# Side-chain swaps in a minibinder for a bacterial Vgr protein

The target is a bacterial Gp5/Type VI secretion system Vgr protein OB-fold domain-containing protein.

Target sequence: MAQFFGKYAGIVDQNIDPYGKGRLLVKVPNVFGDNTVWATPCVPYAGPNVGFFAMPPKGADIWVEFEAGDPNHPIWSGCYWKNDNSAPVSVSPLADKKKVIKTDNCTLTLDDTLGNGGVIIEYGNLKIEIKQLGIEITNGLGATIKLSKNTVSINGTALEVM

Starting minibinder sequence: GSDNVSPKLLENIKRIALNAGYYTGAKSARVRIRVVISPKTGELILRIEITFNLKNGSTETIIIEVPPEPGVKSVDIDIDLEVDN

Computed backbone of the complex, before any changes:
């Protein structure tokens, strides 16, 4: 009886699970060749109507394991960035200071860069920033709310409250 | 029979069709749900075929294949959905 222990490289073929169980349809070439199988998620947190839910996109590189080595019970247990420069933080001497959750249109950044770090939430041109010098909300079209020192400013000097 | 899809699964399939239709700019979608036999494995497959009627007059189809619910051997469901409202 063939048993498959450890992690196997897989590729997401489909990320829509009509049963709502967070499953991925995956290819695992070294185990199943061209065939696809539905793999059950291994996520950091799950329970009835709670948990960490983030389905990798079609084409994503994933790690597949098998429950007790059984090829009939595949588990997708993680993801990796296979291609050069595909991680969501640019290569730089300060890359380790940025902890990022990035989706197609949304980015949450926890930036630990000394003196210039902060918390940044982005959706397109809309942004909320929490930095050492203040907090700012902007819609990317000229509307702003800014907290700086003892002042709340709306659209710059249009309205200031101390 | 034709209604051997649980209400929760059917609700999920409709939601998938409507969300994908909205994202693709479709005006309507037709959902066909059948059990088929896999030519490779001989096992039963629940085949969900969603055909979108796009506003430019063309069509696009998405096929989702999953194991059927336990004990289910046949499904024959056809649904027409409006997307652009």
């Amino acid at each position: 009886m063939a048993q498959f222990f450890g992690k196997y490289a897989g590729i997401v073929d489909q990320n829509i699970d009509p049963y709502g169980k967070g499953r991925l349809l995956v290819k695992v070439p070294n185990v199943f060749g061209d065939n696809t199988v539905w793999a059950t998620p291994c996520v950091p947190y799950a329970g009835p109507n709670v948990g960490f839910f983030a389905m990798p996109p079609k084409g994503a590189d994933i790690w597949v394991e098998f429950e007790a080595g059984d090829p009939n019970h595949p588990i997708w247990s993680g993801c990796y960035w296979k291609n050069d420069n595909s991680a969501p933080v640019s290569v730089s001497p300060l890359a380790d200071k940025k902890k990022v959750i990035k989706t197609d249109n949304c980015t949450l950044t926890l930036d630990d860069t000394l003196g210039n770090g902060g918390v940044i939430i982005e959706y397109g041109n809309l942004k909320i920033e929490i930095k050492q010098l203040g907090i700012e909300i902007t819609n990317g079209l000229g509307a702003t709310i800014k907290l700086s020192k003892n002042t709340v400013s709306i659209n710059g000097t249009a309205l200031e409250v101390m | 029979g034709s209604d051997n899809v649980s209400p929760k699964l059917l609700e999920n399939i409709k939601r998938i069709a409507l969300n994908a239709g909205y994202y693709t700019g479709a005006k309507s979608a037709r959902v066909r749900i059948r059990v088929v036999i896999s030519p490779k494995t001989g096992e039963l497959i629940l085949r969900i075929e969603i055909t979108f009627n796009l506003k430019n007059g063309s069509t696009e189809t998405i096929i989702i294949e999953v194991p059927p619910e336990p004990g289910v051997k046949s499904v024959d469901i056809d649904i027409d959905l409006e997307v652009d409202n």

All structures here are computed rather than measured, as is every verdict on whether a swap strengthens, weakens or maintains binding.

1. What happens if the binder takes N12Q in its first helix and P68I in the loop after its third strand? The pair is predicted to be strongly deleterious. In the starting design, N12 hydrogen-bonds to the backbone of target P18 and P68 grazes target Y19, but the variant cannot be placed reliably on the target. The longer glutamine may misalign that bond, or the loop may miss proline's rigidity.

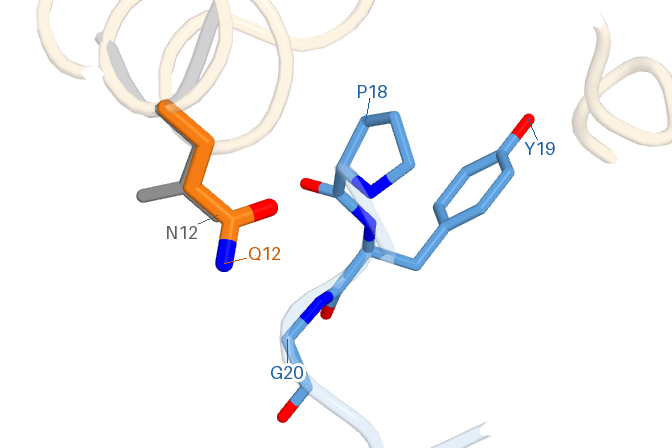
N12Q near target P18, Y19 and G20, with the variant overlaid on the earlier design's pose, the old side chain in gray, the new in orange and target residues in blue. The close-ups each come from a single predicted structure, whose polar contacts are dashed; the text counts only contacts that most of the models share.

2. And if only the loop changes, through P68G? This too is predicted to be strongly deleterious, so the starting design remains the current lead. Binder P68 makes only glancing contact with target Y19, yet with glycine there no dependable binding mode emerges. Proline restricts the backbone and glycine frees it, so P68 probably matters for the shape it gives the loop.

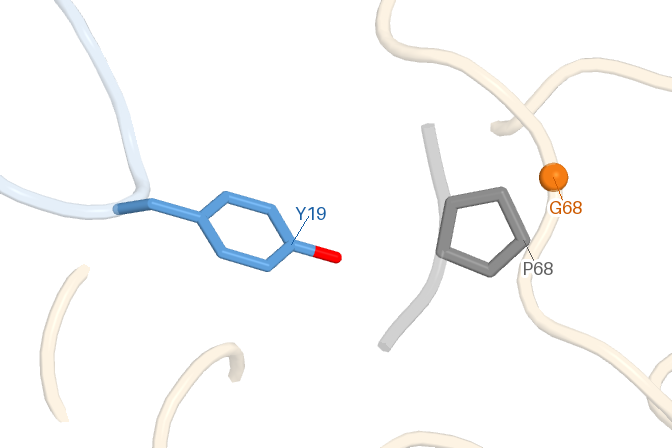
P68G beside target Y19.

3. How does the binder fare with A20L in the first helix and I62L in the third strand? The step is predicted to be beneficial, and both swaps enter the current lead. Neither old residue touched the target consistently, whereas L20 now brushes target I16 and L62 brushes target Q14 and I16. The leucines may extend the nonpolar cover around that target isoleucine, though the contacts are light and neither swap can take the credit alone.

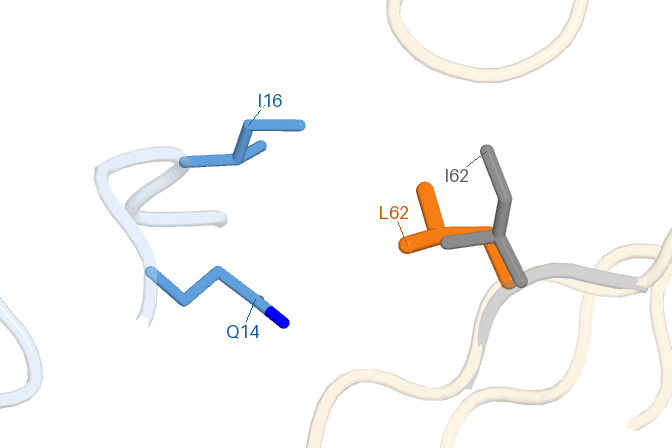
I62L with target Q14 and I16.

4. What comes of I64S, farther along the same strand? The swap is predicted to be highly deleterious. Binder I64 rests against target Q14, I16 and P18, while the serine variant finds no convincing position on the target. Serine is small and polar, so it presumably cannot fill the space or match the hydrocarbon surface that isoleucine does. With nothing else changed, the loss belongs to this position.

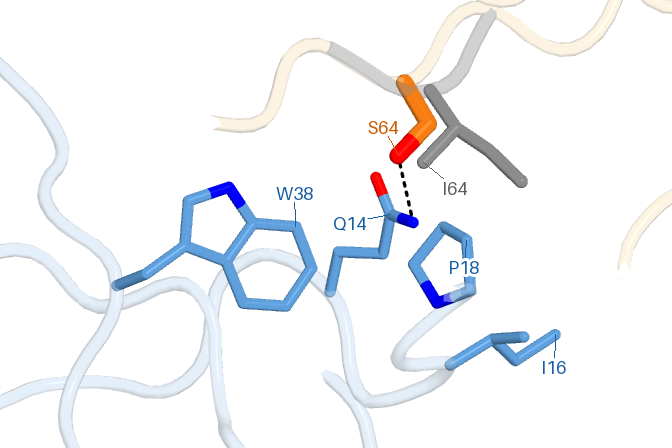
I64S among target Q14, I16, P18 and W38.

5. Suppose the swap is I64L instead, joined by I48T in the second strand? The combination is predicted to be strongly deleterious. In the current lead, I48 and I64 both lean on target P18, with I64 also reaching target Q14 and I16; the variant's placement is uncertain. Threonine is smaller than isoleucine and adds a hydroxyl, and leucine moves the side chain's branch point. Either could spoil the fit around the target's proline ring.

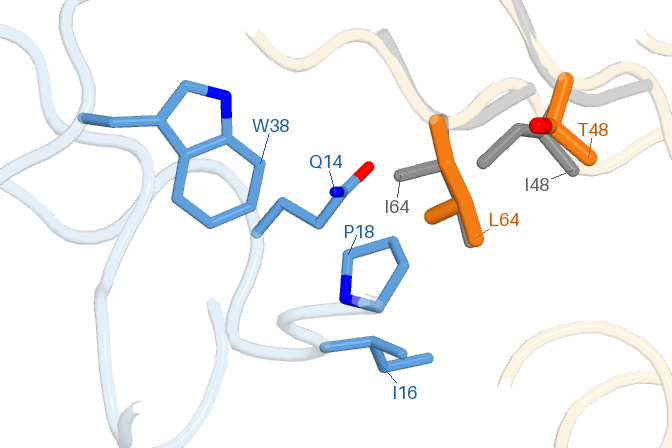
I64L and I48T with target Q14, I16, P18 and W38.

6. What about larger side chains, with N12R in the helix and I64W in the third strand? Together they are predicted to be severely deleterious. No trustworthy complex remains to show successors to the bond from N12 to the backbone of target P18, or to the contacts of I64 with target Q14, I16 and P18. Arginine may be too long for that bond and tryptophan too bulky for that surface, but their effects cannot be separated.

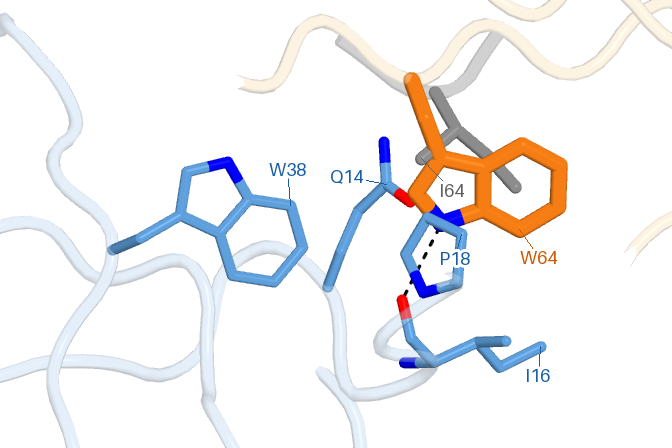
I64W alongside target Q14, I16, P18 and W38.

7. Where do E65H in the third strand and P67S in the following loop take the design? They are predicted to be strongly deleterious. Binder E65 and P67 make backbone hydrogen bonds to target W38 and Y19, respectively, and the variant has no reliable bound arrangement. Other residues could in principle make the same backbone bonds, so the contacts do not readily explain the loss. A shift in local conformation or charge is one possibility.

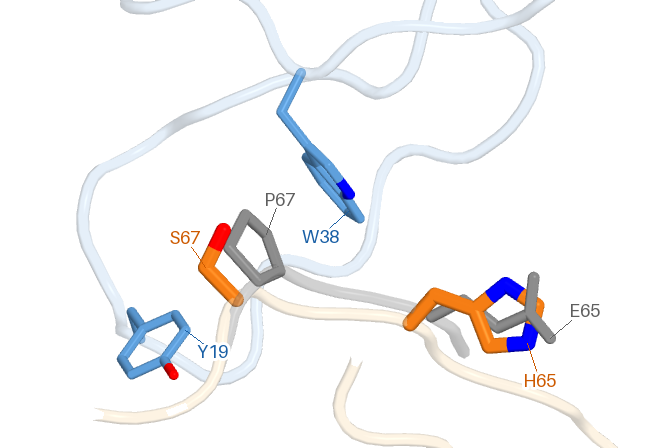
P67S and E65H near target Y19 and W38, with the variant superposed on the earlier design's pose.

8. What does T24K, in the binder's first helix, do by itself? It is predicted to be beneficial, and K24 joins L20 and L62 in the current lead. Neither the threonine nor the lysine keeps up any contact with the target, so the interface offers no explanation. Lysine generally suits a helix better than the beta-branched threonine does, which might steady this part of the binder.

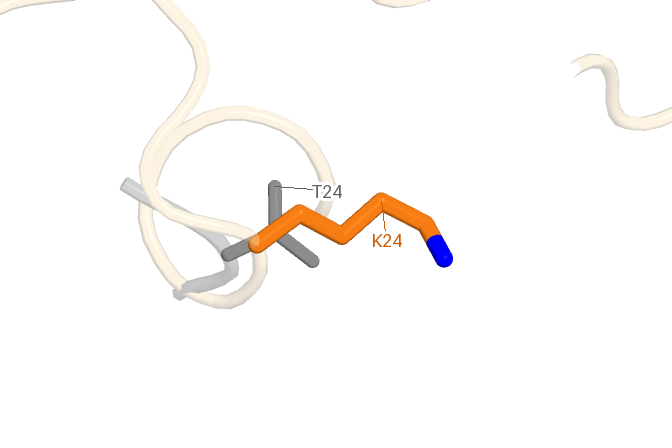
T24K, with no target residue near enough to be drawn.

9. How do N12I in the helix and P67E in the loop work out together? The pair is predicted to be strongly deleterious. Binder I12 lies against target P18 but lacks asparagine's hydrogen bond to its backbone. Binder E67 keeps the backbone bond to target Y19, settles against that tyrosine and forms a salt bridge with target R23. Elsewhere, binder K40 meets target N35 and binder I48 loses touch with target P18. The losses around P18 may outweigh the additions, a reminder that new contacts need not mean a better design.

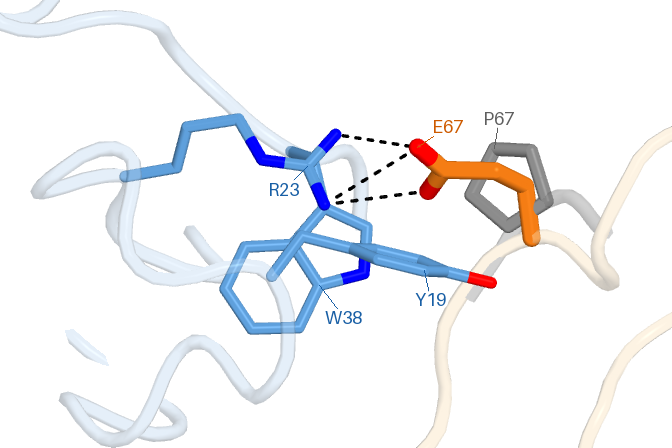
P67E with target Y19, R23 and W38.

10. What if aromatic rings arrive through I16Y in the binder's helix and V66F in its third strand? This step is predicted to be highly deleterious. The binder's I16 sits against the target's I16 and P18, and binder V66 nestles among target P18, Y19 and W38. With the rings in place, the binder's position on the target becomes doubtful. A plausible reading is that at least one of these sites lacks room for so large a side chain.

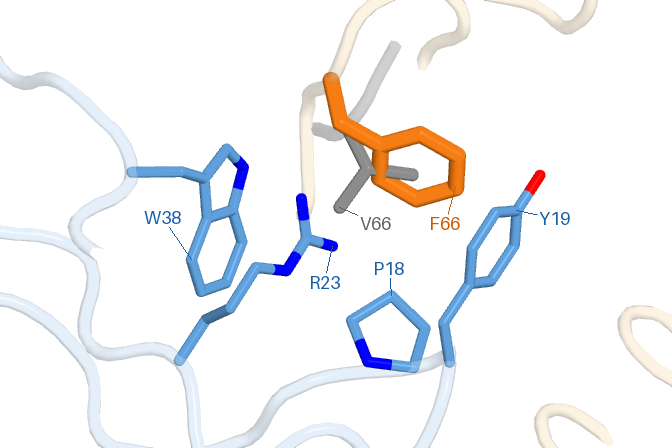
V66F amid target P18, Y19, R23 and W38.

11. What should we expect from L9V in the helix with P67M in the loop? The result is predicted to be deleterious, though less so than the earlier losses. Binder L9 spans target P18 and Y19, whereas the shorter valine reaches only Y19. Binder M67 retains the backbone hydrogen bond that proline made to target Y19. The missing P18 contact is the visible difference and a reasonable suspect, although methionine may carry its own cost.

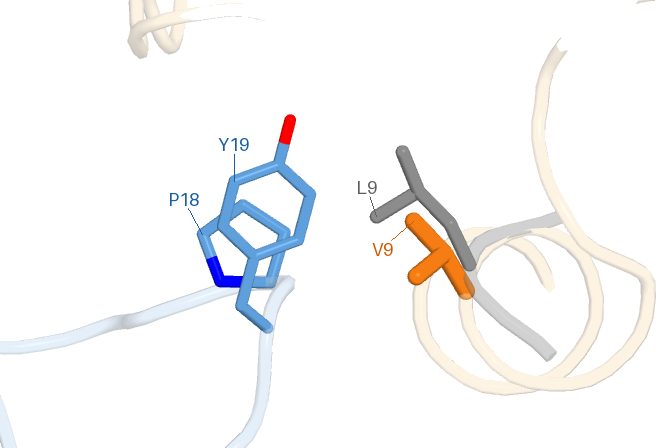
L9V next to target P18 and Y19.

12. Which way does the design move with Y23E in the binder's helix and P67E in its loop? The pair is predicted to be beneficial, and both swaps pass into the current lead. Binder position 23 has no lasting contact with the target before or after. As in step 9, E67 preserves the backbone bond to target Y19, adds close contact with that residue and pairs its negative charge with target R23. That salt bridge is an appealing explanation, but Y23E could contribute indirectly. The comparison also suggests that N12I was the liability in step 9.

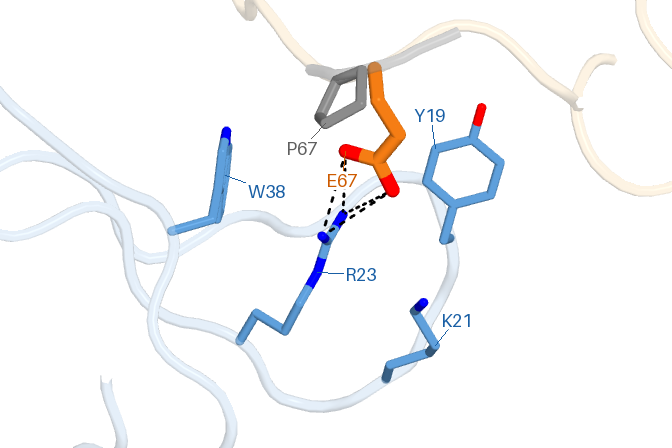
P67E with target Y19, K21, R23 and W38.

13. What follows from the neighboring swaps I64R and E65D in the third strand? They are predicted to be strongly deleterious. Binder R64 touches target Q14 and hydrogen-bonds to it, but gives up isoleucine's contacts with target I16 and P18. Binder D65 maintains the backbone bond to target W38. A new polar bond seems a poor trade for nonpolar packing, which agrees with step 4, although a cost from aspartate cannot be excluded.

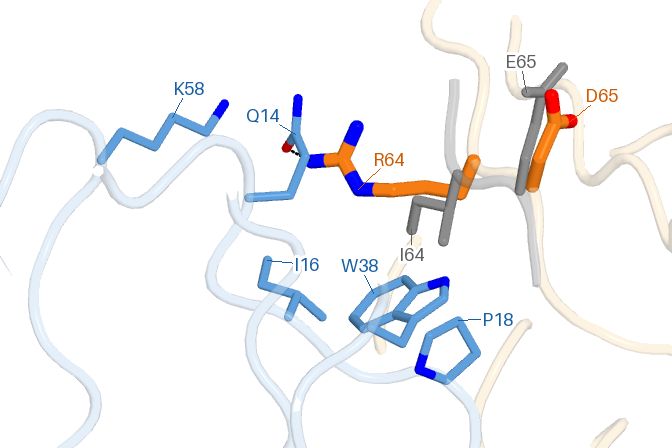
I64R and E65D with target Q14, I16, P18, W38 and K58.

14. And arginine at the end of that strand, as the lone swap V66R? It is predicted to be severely deleterious. Binder V66 fits against the rings of target P18, Y19 and W38, and the arginine variant yields no credible docked structure. A long, charged side chain is probably hard to accommodate on that largely nonpolar patch, and nearby target R23 may repel it.

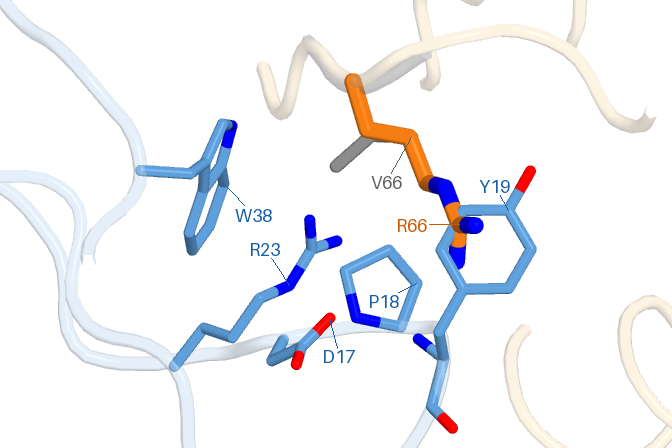
V66R near target D17, P18, Y19, R23 and W38, with the variant overlaid on the earlier design's pose.

15. How does the binder respond to E67N and E69I, both in the loop? The step is predicted to be strongly deleterious. N67 holds the backbone bond to target Y19 but loses both the packing against it and the salt bridge to target R23. I69 merely skims target Y19, where E69 had close contact and a backbone hydrogen bond. Binder I64 gains contact with target W38, apparently too little to offset the loop's looser hold.

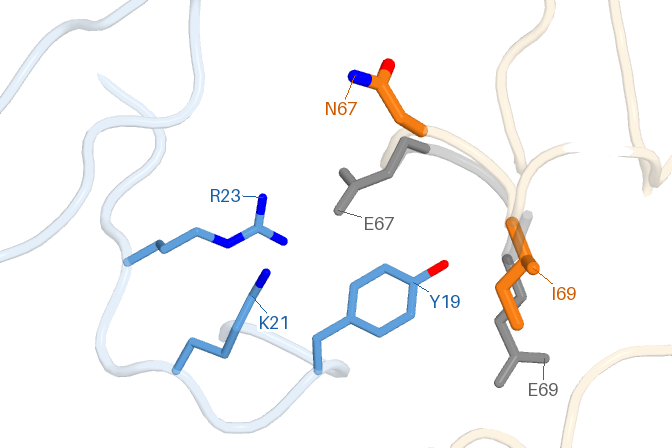
E67N and E69I beside target Y19, K21 and R23.

16. What results when L9E in the helix accompanies I64L in the third strand? These swaps are predicted to be highly deleterious. In the current lead, L9 covers target P18 and Y19 and I64 meets target Q14, I16 and P18; the variant cannot be positioned with any certainty. Glutamate would bring charge to a nonpolar contact. I64L also featured in step 5, so leucine may be the poorer shape here, but in neither step does it appear alone.

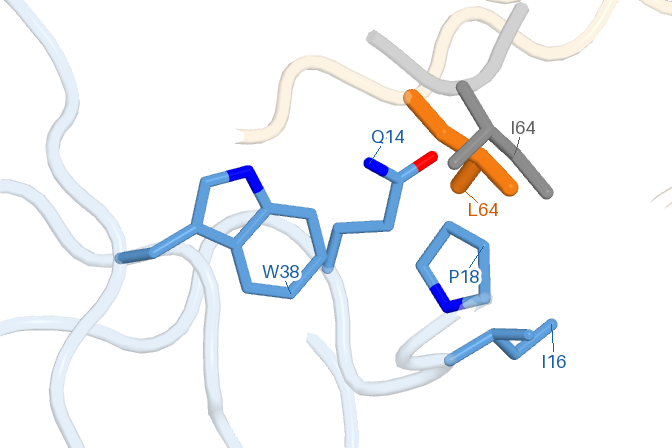
I64L with target Q14, I16, P18 and W38.

17. What is the effect of K55S, in the loop before the third strand, with T59V in the strand itself? The pair is predicted to be neutral, and the current lead stands. Neither position engages the target consistently with its old or new side chain, which may be why the swaps are tolerated. A backbone hydrogen bond appears between binder I63 and target Q14, with no evident advantage.

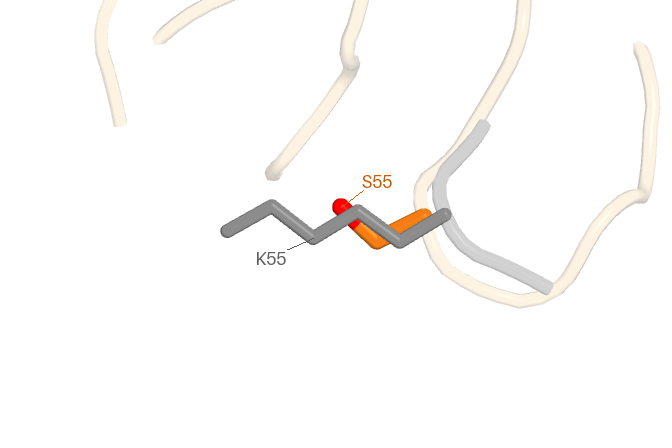
K55S, with no target residue close enough to appear.

18. What does the third strand make of I63Y? The swap is predicted to be neutral and is not carried forward. Binder I63 only grazes target Q14, whereas Y63 makes a backbone hydrogen bond to it, and binder L20 sits more firmly against target I16. The same bond appeared with isoleucine in step 17, so it does not require tyrosine, and in neither case does it bring a clear gain.

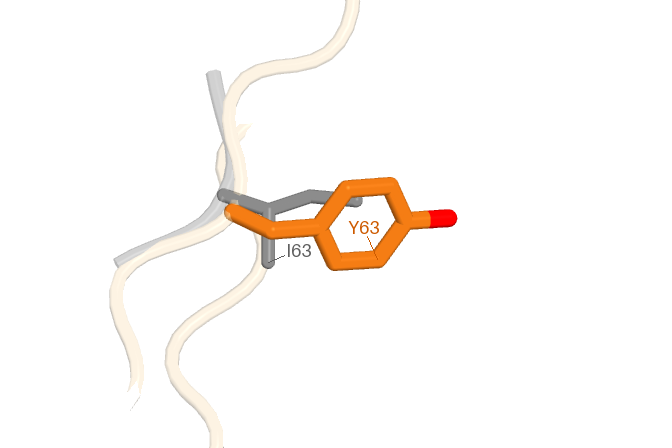
I63Y, with no target residue within drawing range.

The best design overall is the one from step 12, which carries A20L, Y23E, T24K, I62L and P67E. It is predicted to be far better than the starting design, and its interface is modelled with confidence.

Final sequence: GSDNVSPKLLENIKRIALNLGYEKGAKSARVRIRVVISPKTGELILRIEITFNLKNGSTETLIIEVEPEPGVKSVDIDIDLEVDN

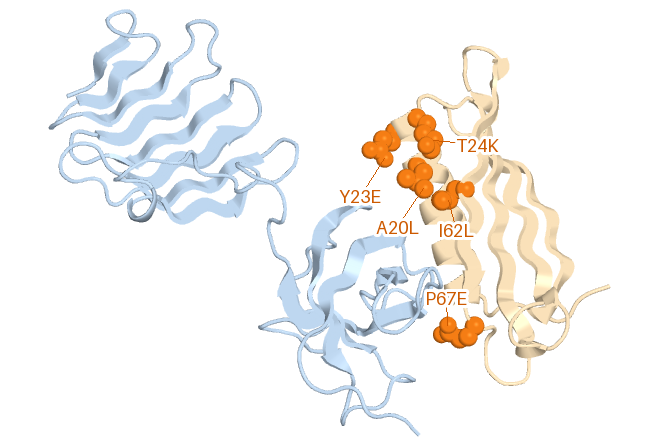
The whole final complex, with the target in pale blue, the binder in pale orange and side chains that differ from the start as orange spheres.

What, then, does this target want from a binder? The predictions favor closely fitted aliphatic side chains around the target loop bearing I16, P18 and Y19. Binder L9, I16, I48, I64 and V66 all converge on target P18, with I64 extending to target Q14 and I16, and V66 to target Y19 and W38. Single swaps support isoleucine at 64 and valine at 66, while the evidence for the others comes from pairs.

Around that core, the predictions favor asparagine at binder position 12, bonded to the backbone of target P18, along with backbone hydrogen bonds from binder E65 to target W38 and from binder E67 and E69 to target Y19. Glutamate at 67 also offers a charge partner to target R23, and proline at 68 probably keeps the loop in shape. Binder K40 touches and hydrogen-bonds to target N35, though no swap tests its value. At the binder's margins, leucines at 20 and 62 are favored as a pair, as are lysine at 24 and, together with E67, glutamate at 23.

The predictions disfavor serine at binder position 64, arginine at 66 and glycine at 68. With less certainty about individual swaps, they also argue against shortening, enlarging, reshaping or charging the aliphatic core, replacing N12, or giving up the loop glutamates at 67 and 69. An added hydrogen bond or salt bridge is not expected to make up for a poorer fit around target P18.